# Designing a minibinder against an ACT domain-containing protein

The binder covers an exposed strand edge on its target, a largely hydrophobic patch where that strand meets a helix, and a neighboring sheet face that leads to the C-terminal tail. The target is an ACT domain-containing protein from unclassified Candidatus Peregrinibacteria, and the binder is a 63-residue miniprotein with three strands and a helix.

Target sequence: MATDIYTNELLDKQHSLRYIMILAKNVVGILNRIASLMRRKRYNMEEVSVSFDNNNRAHILLAVDGRLIDVQHLINLFMKLHDVFEAYDATFQNEKLYNAFYVLEKNEKSFKEYPKDTVRIVKVNGSYKGIFMVPLEETTEFLKFLRSRGSDYEHRLLSLI

Starting binder: SDEKTYDVFTIRFDDDGVPFDIFFVVVDGDKFSVTASFIGFSGADDEAIEAFFNLAQYYSKNR

Backbone model:
């Protein structure tokens, strides 16, 4: 069965994403300064995920389109910002990086047909929302499955520190 | 490769049509990890960005 054009574009986009981890001081305005830099460069921020560690630091994970953005140059710019301790390309060091998928099904038993186990199922207005924790490197294959099944889904980038 | 078990709780805040998601992730029935995610970030003004950061920080400290 041929994959439709929209699905192919979605998968190509997912393959092109690069993920920059920024380790910064946990101060008001730090994320605004990162956003301001991106706006000045007219670089699109595809998604942002923020976590905090026990050492009063913010871990800011930024998804960008690697086809459009020189990732190493951008990392060098982030390293010049005040209160940034470290910035690096996390794309291939993604052991603690995930996409959380929310999938809606009318029948709870339908989740047994999925290639991964749900981590939680919540009943929502007569339907069921299944939550999956999908490692970043497995996201493309999971998207292929969801598209081929016609599933109703959303997803969000997560960093577990 | 280690087999881990996860449980995930979420709260969604809608800031003028741009949702913030807060995730509470429990690994192996033990440690909470708190993560915030923001998809509409490129179009957000400074106030929305600050609100997102403050909410993420709040839930991280008060979990």
């Amino acid at each position: 069965m041929a994959t439709d054009i929209y699905t192919n574009e979605l998968l190509d986009k997912q393959h092109s994403l690069r993920y920059i981890m920024i380790l910064a001081k946990n101060v008001v305005g730090i994320l605004n300064r990162i956003a301001s830099l991106m706006r000045r460069k007219r670089y699109n921020m595809e998604e942002v995920s923020v976590s905090f560690d026990n050492n009063n630091r913010a871990h800011i994970l930024l998804a960008v389109d690697g086809r459009l953005i020189d990732v190493q140059h951008l990392i060098n710019l982030f390293m010049k910002l005040h209160d940034v301790f470290e910035a690096y390309d996390a794309t291939f060091q993604n052991e603690k990086l995930y996409n959380a998928f929310y999938v809606l099904e009318k029948n709870e038993k339908s989740f047994k047909e999925y290639p991964k186990d749900t981590v939680r199922i919540v009943k929502v207005n007569g339907s069921y929302k299944g939550i999956f924790m999908v490692p970043l490197e497995e996201t493309t294959e999971f998207l292929k499955f969801l598209r081929s099944r016609g599933s109703d889904y959303e997803h969000r980038l997560l960093s577990l520190i | 490769s280690d087999e881990k078990t996860y449980d995930v709780f979420t709260i969604r805040f809608d800031d003028d049509g741009v949702p913030f998601d807060i995730f509470f992730v429990v690994v192996d029935g033990d440690k909470f990890s708190v993560t915030a995610s923001f998809i509409g970030f490129s179009g957000a003004d400074d106030e929305a960005i600050e609100a997102f950061f403050n909410l993420a920080q709040y839930y991280s400290k008060n979990r």

Every structure and binding effect here comes from calculation, with nothing measured at the bench. Each trial alters the best design so far, called the incumbent, and is compared with it. Residues belong to the binder unless marked as the target's.

Trial 1. What does V34→I + S42→Y + A56→F do? V34 only grazes the target's edge strand, loop residue S42 hydrogen-bonds to target N44 and M45, and helix residue A56 rests against target F52. Prediction: A large loss, with no reliable placement of the binder. All three side chains grow, so crowding is plausible, but the blame cannot be divided.

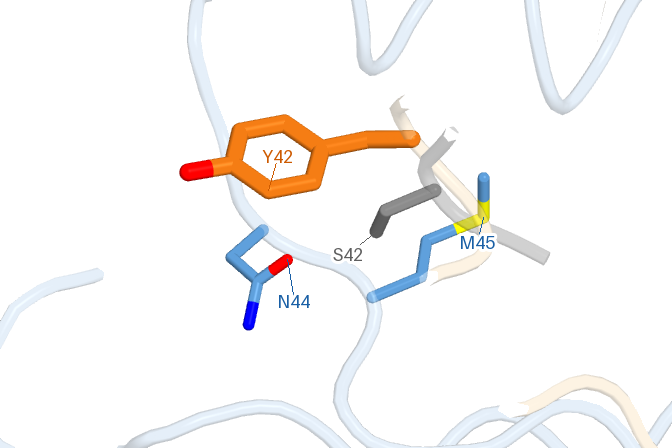
S42→Y beside target N44 and M45, with the old side chain gray, the new one orange and target residues blue. Here and below, any dashes link polar atoms that lie close in one sampled model; the discussion ignores those that don't recur across predictions.

Trial 2. How does T35→V + D45→E + D46→N + F52→H fare? T35 hydrogen-bonds to target S51 and S159, D45 is peripheral, D46 forms a salt bridge with target R39, and the binder's F52 lies against target L31 and V50. Prediction: The set is strongly disfavored by the calculation, and its bound position is uncertain. Giving up a hydroxyl, a charge or a hydrophobic ring could each be costly.

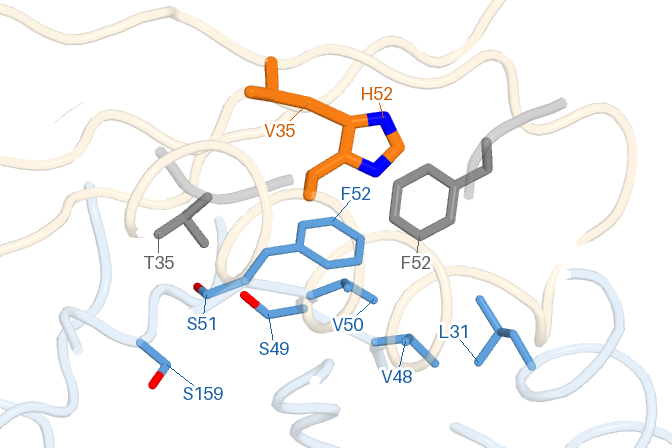
T35→V + F52→H overlaid on the earlier pose, near target L31, V50, S51 and S159.

Trial 3. What about S33→Q alone? This third-strand serine scarcely reaches the target's tail. Prediction: The change is expected to help, and the variant becomes the incumbent. Q33 lies along target L160 and I161 and hydrogen-bonds to the latter's backbone. Glutamine's extra length probably carries a polar group across a gap that serine cannot span.

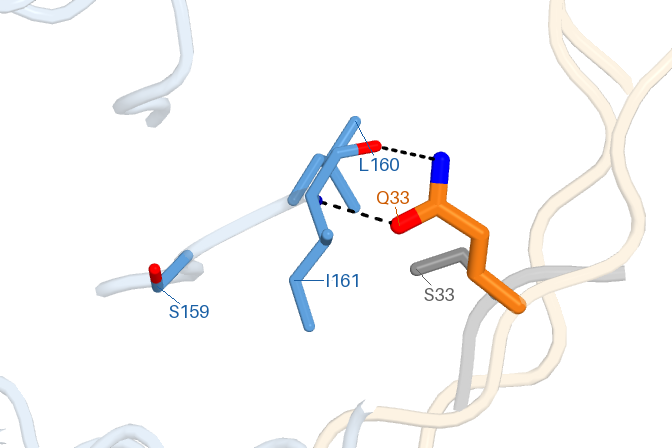
S33→Q with target S159, L160 and I161.

Trial 4. What follows from D21→E + T35→S + A56→V + S60→D? D21 bonds with target Y102 and R156, T35 contacts target S49, V50, L158 and S159, and A56 and S60 meet target F52. Prediction: A loss. E21 keeps its partners and both helix positions still touch target F52, but S35 bonds only to target V50 and S51. Threonine's methyl group may be missed against target L158, though this trial does not isolate it.

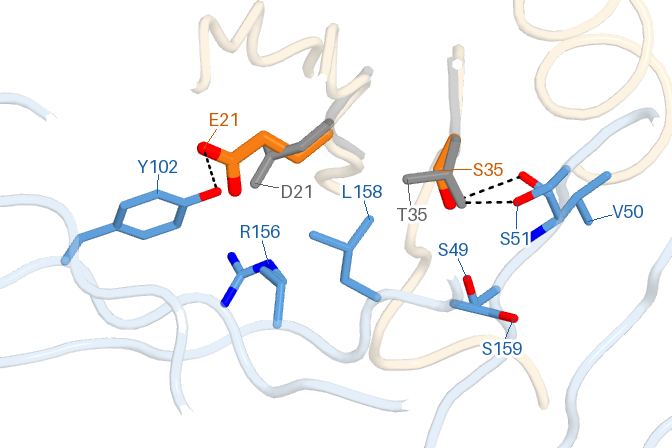
T35→S + D21→E with target S49, V50, S51, Y102, R156 and L158.

Trial 5. What does one added hydroxyl, F53→Y, do? This helix residue nestles among target I30, L31, V50, F52 and A58. Prediction: It is computed to be highly unfavorable. Y53 holds no stable contact, the binder shifts, and even distant D7 loses its salt bridge to target R120. The greasy pocket probably offers a hydroxyl neither room nor a partner.

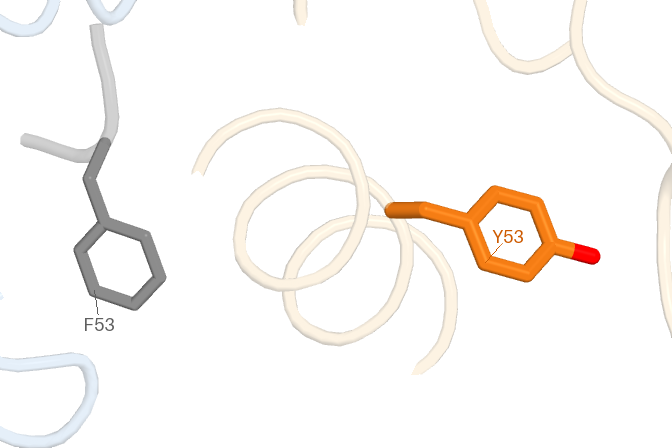
F53→Y, with the earlier binder overlaid on the new pose.

Trial 6. Where does A36→P + F38→D + G40→N lead? The backbones of A36 and F38 pair with target V50 and V48, while G40 skims target E46. Prediction: A large loss, with no dependable bound arrangement. Proline lacks the amide hydrogen used in strand pairing, which makes it a likely culprit, although the other changes may contribute.

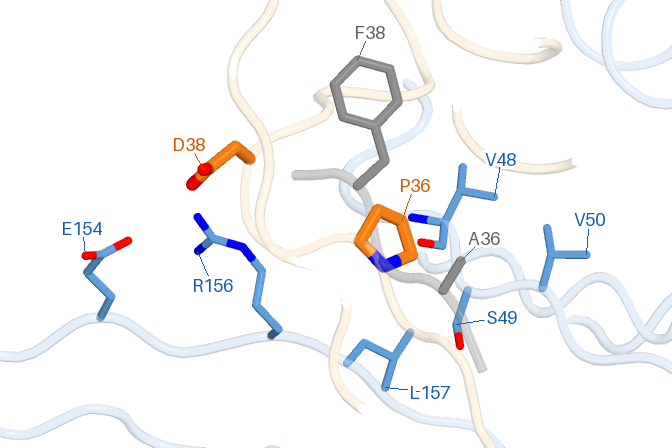
A36→P + F38→D overlaid on the earlier pose, near target V48, S49, V50 and R156.

Trial 7. How about D7→N + V25→I + A36→L? D7 forms a salt bridge with target R120, V25 touches target L160, and A36 pairs with the target's edge strand. Prediction: These changes are expected to hurt badly, and the binder cannot be placed with confidence. The lost charge may matter, as may leucine's bulk where the strands meet.

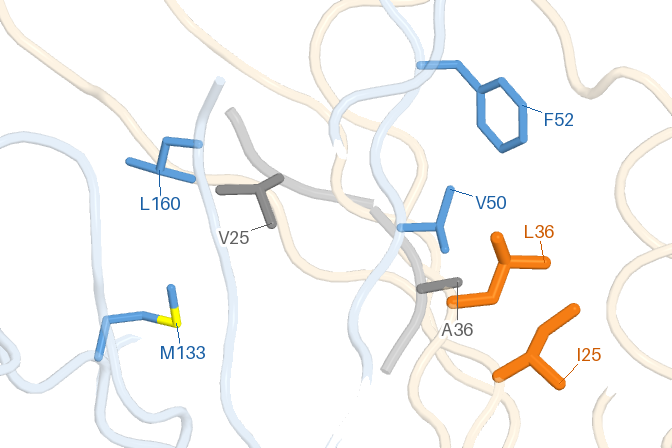
A36→L + V25→I with target V50, F52, M133 and L160.

Trial 8. What comes of F23→K + V34→S + E50→A + S60→T? On the second strand, F23 sits against target A100, Y102, R156 and L158. V34 and E50 make marginal contact, and S60 meets target F52. Prediction: The combination is strongly disfavored, leaving no trustworthy pose. One plausible cause is that lysine replaces a well-surrounded ring with a positive charge beside target R156.

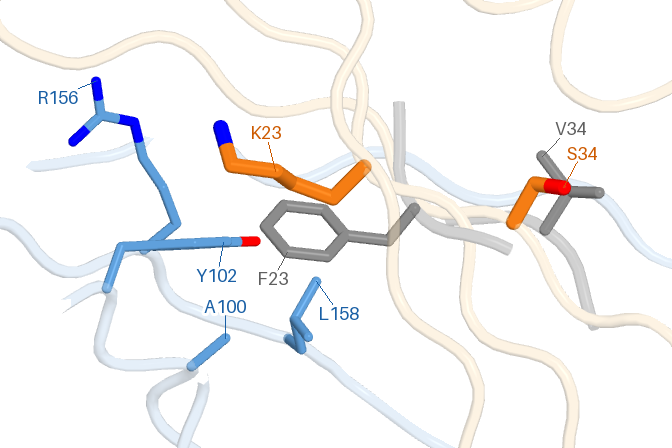
F23→K + V34→S with target A100, Y102, R156 and L158.

Trial 9. What happens with the hydrophobic swaps F9→L + V34→A + I39→L? F9 and V34 hardly meet the target, while loop residue I39 leans on target E47 and R156. Prediction: They are predicted to diminish binding sharply. L39 loses touch with target E47, but little else differs, and the contacts do not explain so large a loss.

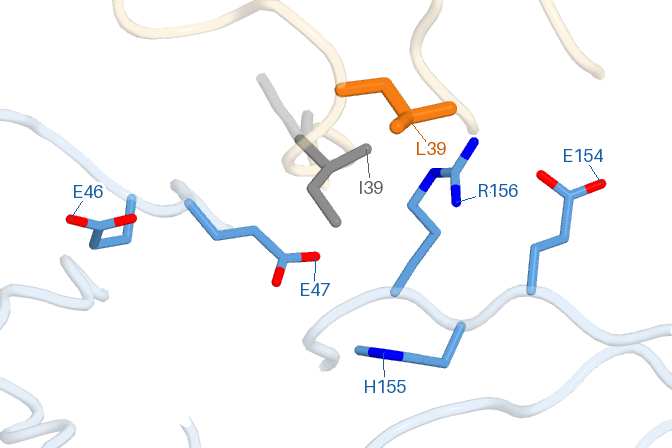
I39→L with target E47, H155 and R156.

Trial 10. Which way does V27→K + Q33→D + L55→A go? V27 brushes target L160, Q33 holds the target's tail, and L55 has no lasting target contact. Prediction: It is computed to be unfavorable. K27 gains a hydrogen bond to the backbone of target I161, but D33 hardly reaches that residue. Like serine, aspartate may be too short here.

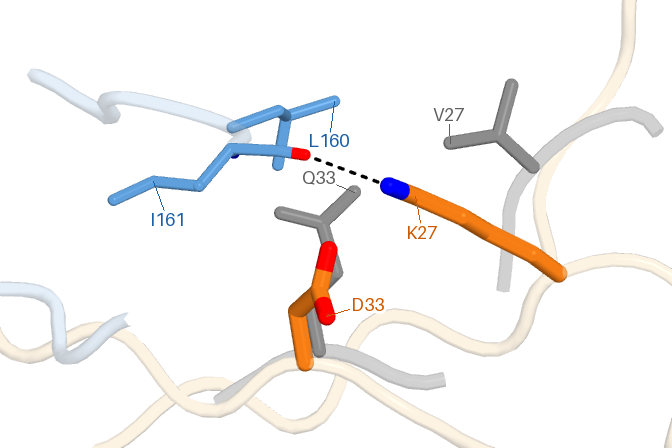
Q33→D + V27→K with target L160 and I161.

Trial 11. What does V34→H do by itself? This third-strand valine only grazes target V50, S51 and F52. Prediction: A large loss. H34 remains marginal, while Q33 parts from target L160 and T35 loses its hydrogen bond to target S49. Valine may support the strand's shape or the binder's own core, which would fit the large losses in sets that put isoleucine, serine or alanine here.

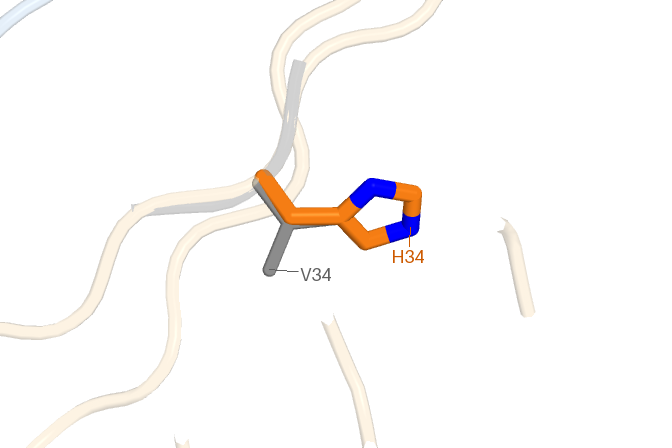
V34→H on the binder, with no target residue near enough to draw.

Trial 12. What is the effect of Y6→F + D15→F + I39→K? Y6 hydrogen-bonds to target Y98 and touches target V119 and M133, D15 has no steady target partner, and I39 leans on target E47 and R156. Prediction: A gain, so all three enter the incumbent. F6 gives up its hydrogen bond but reaches target L160, and F15 stays off the interface. K39 adds hydrogen bonds to the side chain and backbone of target H155, which may outweigh the like charge of target R156, though no single change can be credited.

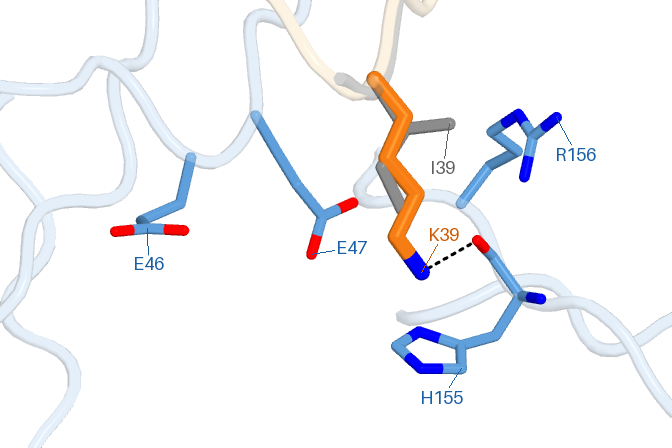
I39→K with target E46, E47, H155 and R156.

Trial 13. How does F6→Y + I49→Y + F53→D + S60→N compare? F6 lies on the target's sheet, I49 touches target L31 and N32, F53 fills the hydrophobic pocket, and S60 meets target F52. Prediction: The set is expected to hurt greatly. Y49 finds target A35 and M45, but D53 keeps only target L31 from the pocket, adding a hydrogen bond to target G29. Together with trial 5, this suggests that the pocket suits a wholly nonpolar ring.

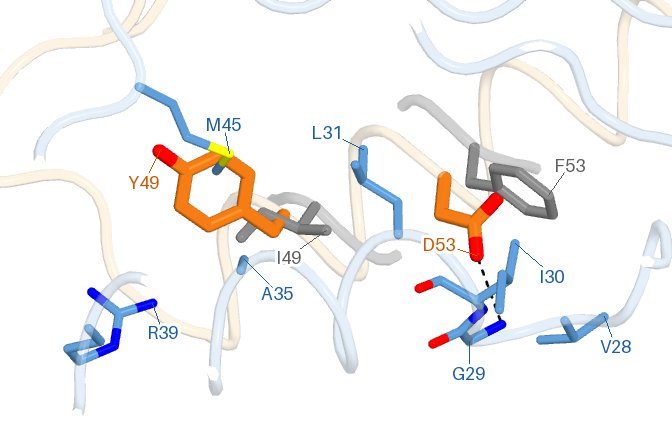
F53→D + I49→Y with target G29, I30, L31, A35 and M45.

Trial 14. What should we expect of A44→K + I49→Q + E50→H + Q57→L? The A44 backbone bonds to target R39, I49 touches target L31 and N32, and E50 and Q57 hydrogen-bond to target N32 and N26, respectively. Prediction: The calculation disfavors it. H50 keeps its bond, while K44 and L57 lose theirs. Q49 bonds to target N32 but leaves target L31, perhaps a poor exchange for hydrophobic contact.

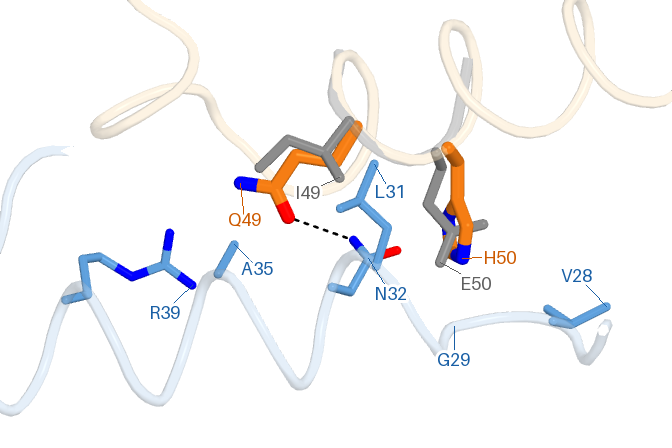
I49→Q + E50→H with target V28, L31, N32 and A35.

Trial 15. What results from F9→E + F38→N + Q57→W + S60→W? F9 has no stable target contact, F38 pairs with target V48 through its backbone, Q57 bonds to target N26, and both Q57 and S60 touch target F52. Prediction: The set is predicted to boost binding and is carried forward. E9 forms a salt bridge with target R120, and N38 preserves the backbone pairing. Both tryptophans lie against target F52, and R63 gains a hydrogen bond to target N54. Charge pairing and broader aromatic contact may both contribute.

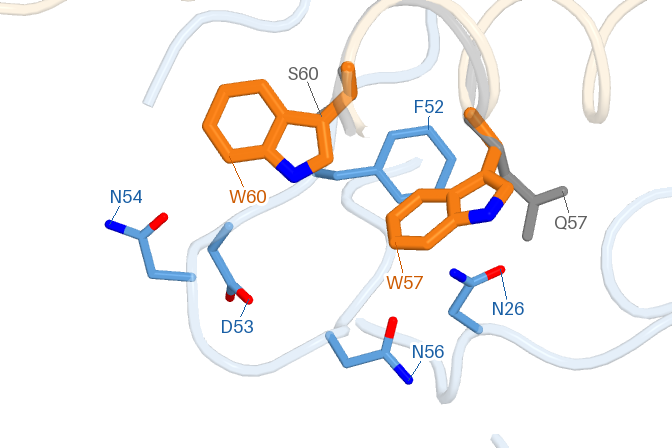
Q57→W + S60→W with target N26, F52 and N54.

Trial 16. How does F23→H + I49→L + W60→S turn out? F23 contacts target A100, Y102, R156 and L158, I49 touches target L31 and N32, and W60 rests on target F52. Prediction: A loss. H23 hydrogen-bonds to target Y102 but leaves target A100 and R156, L49 keeps only target L31, and S60 still meets target F52. Reduced nonpolar contact is a likely reason, possibly at more than one site.

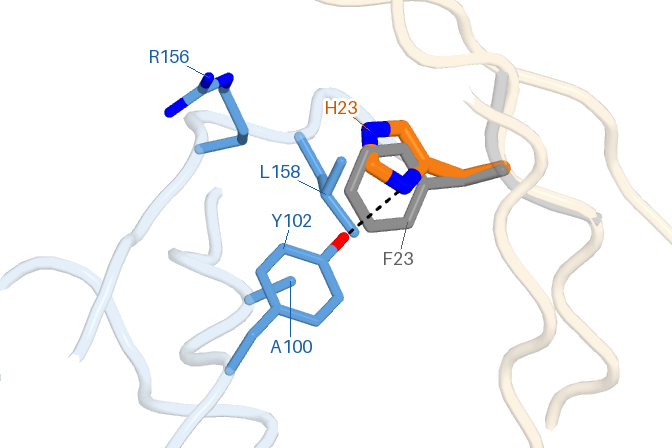
F23→H with target A100, Y102, R156 and L158.

The best design is the incumbent from trial 15, which carries Y6→F + F9→E + D15→F + S33→Q + F38→N + I39→K + Q57→W + S60→W. It shows a large predicted gain over the start, and its interface is modelled with confidence.

Final binder: SDEKTFDVETIRFDFDGVPFDIFFVVVDGDKFQVTASNKGFSGADDEAIEAFFNLAWYYWKNR

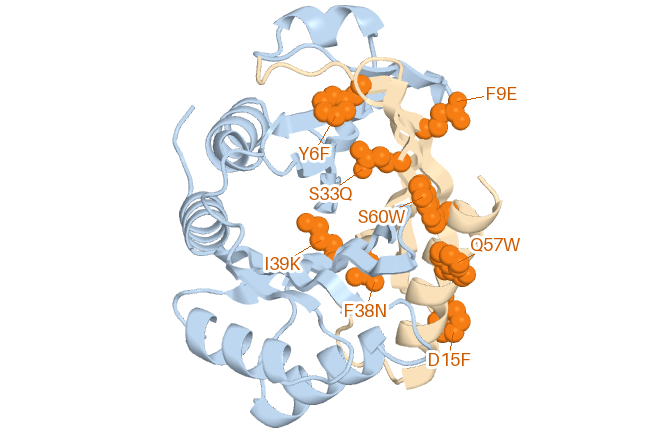
The final complex, with the target pale blue, the binder pale orange and side chains that differ from the start as orange spheres.

So what does this target want from a binder? The predictions favor a strand that pairs with target V48 to V50 through the backbone at positions 36 and 38, supported by V34, T35 and a small A36. On either side they favor phenylalanine, with F53 in the pocket by target L31 and, on less direct evidence, F23 against target Y102 and L158. I49 adds hydrophobic cover, and Q33 has the length and polarity to hold the target's tail.

Other features are favored only as parts of combinations: F6 on the target's sheet, acidic side chains at 7 and 9 facing target R120, lysine at 39 by target E47 and H155, and tryptophans at 57 and 60 over target F52. The predictions argue most directly against a polar group at 53 or histidine in place of V34, despite that valine's slight contact with the target. More tentatively, they discourage other replacements at 34, proline or bulk at 36, polar side chains at 23 and short ones at 33.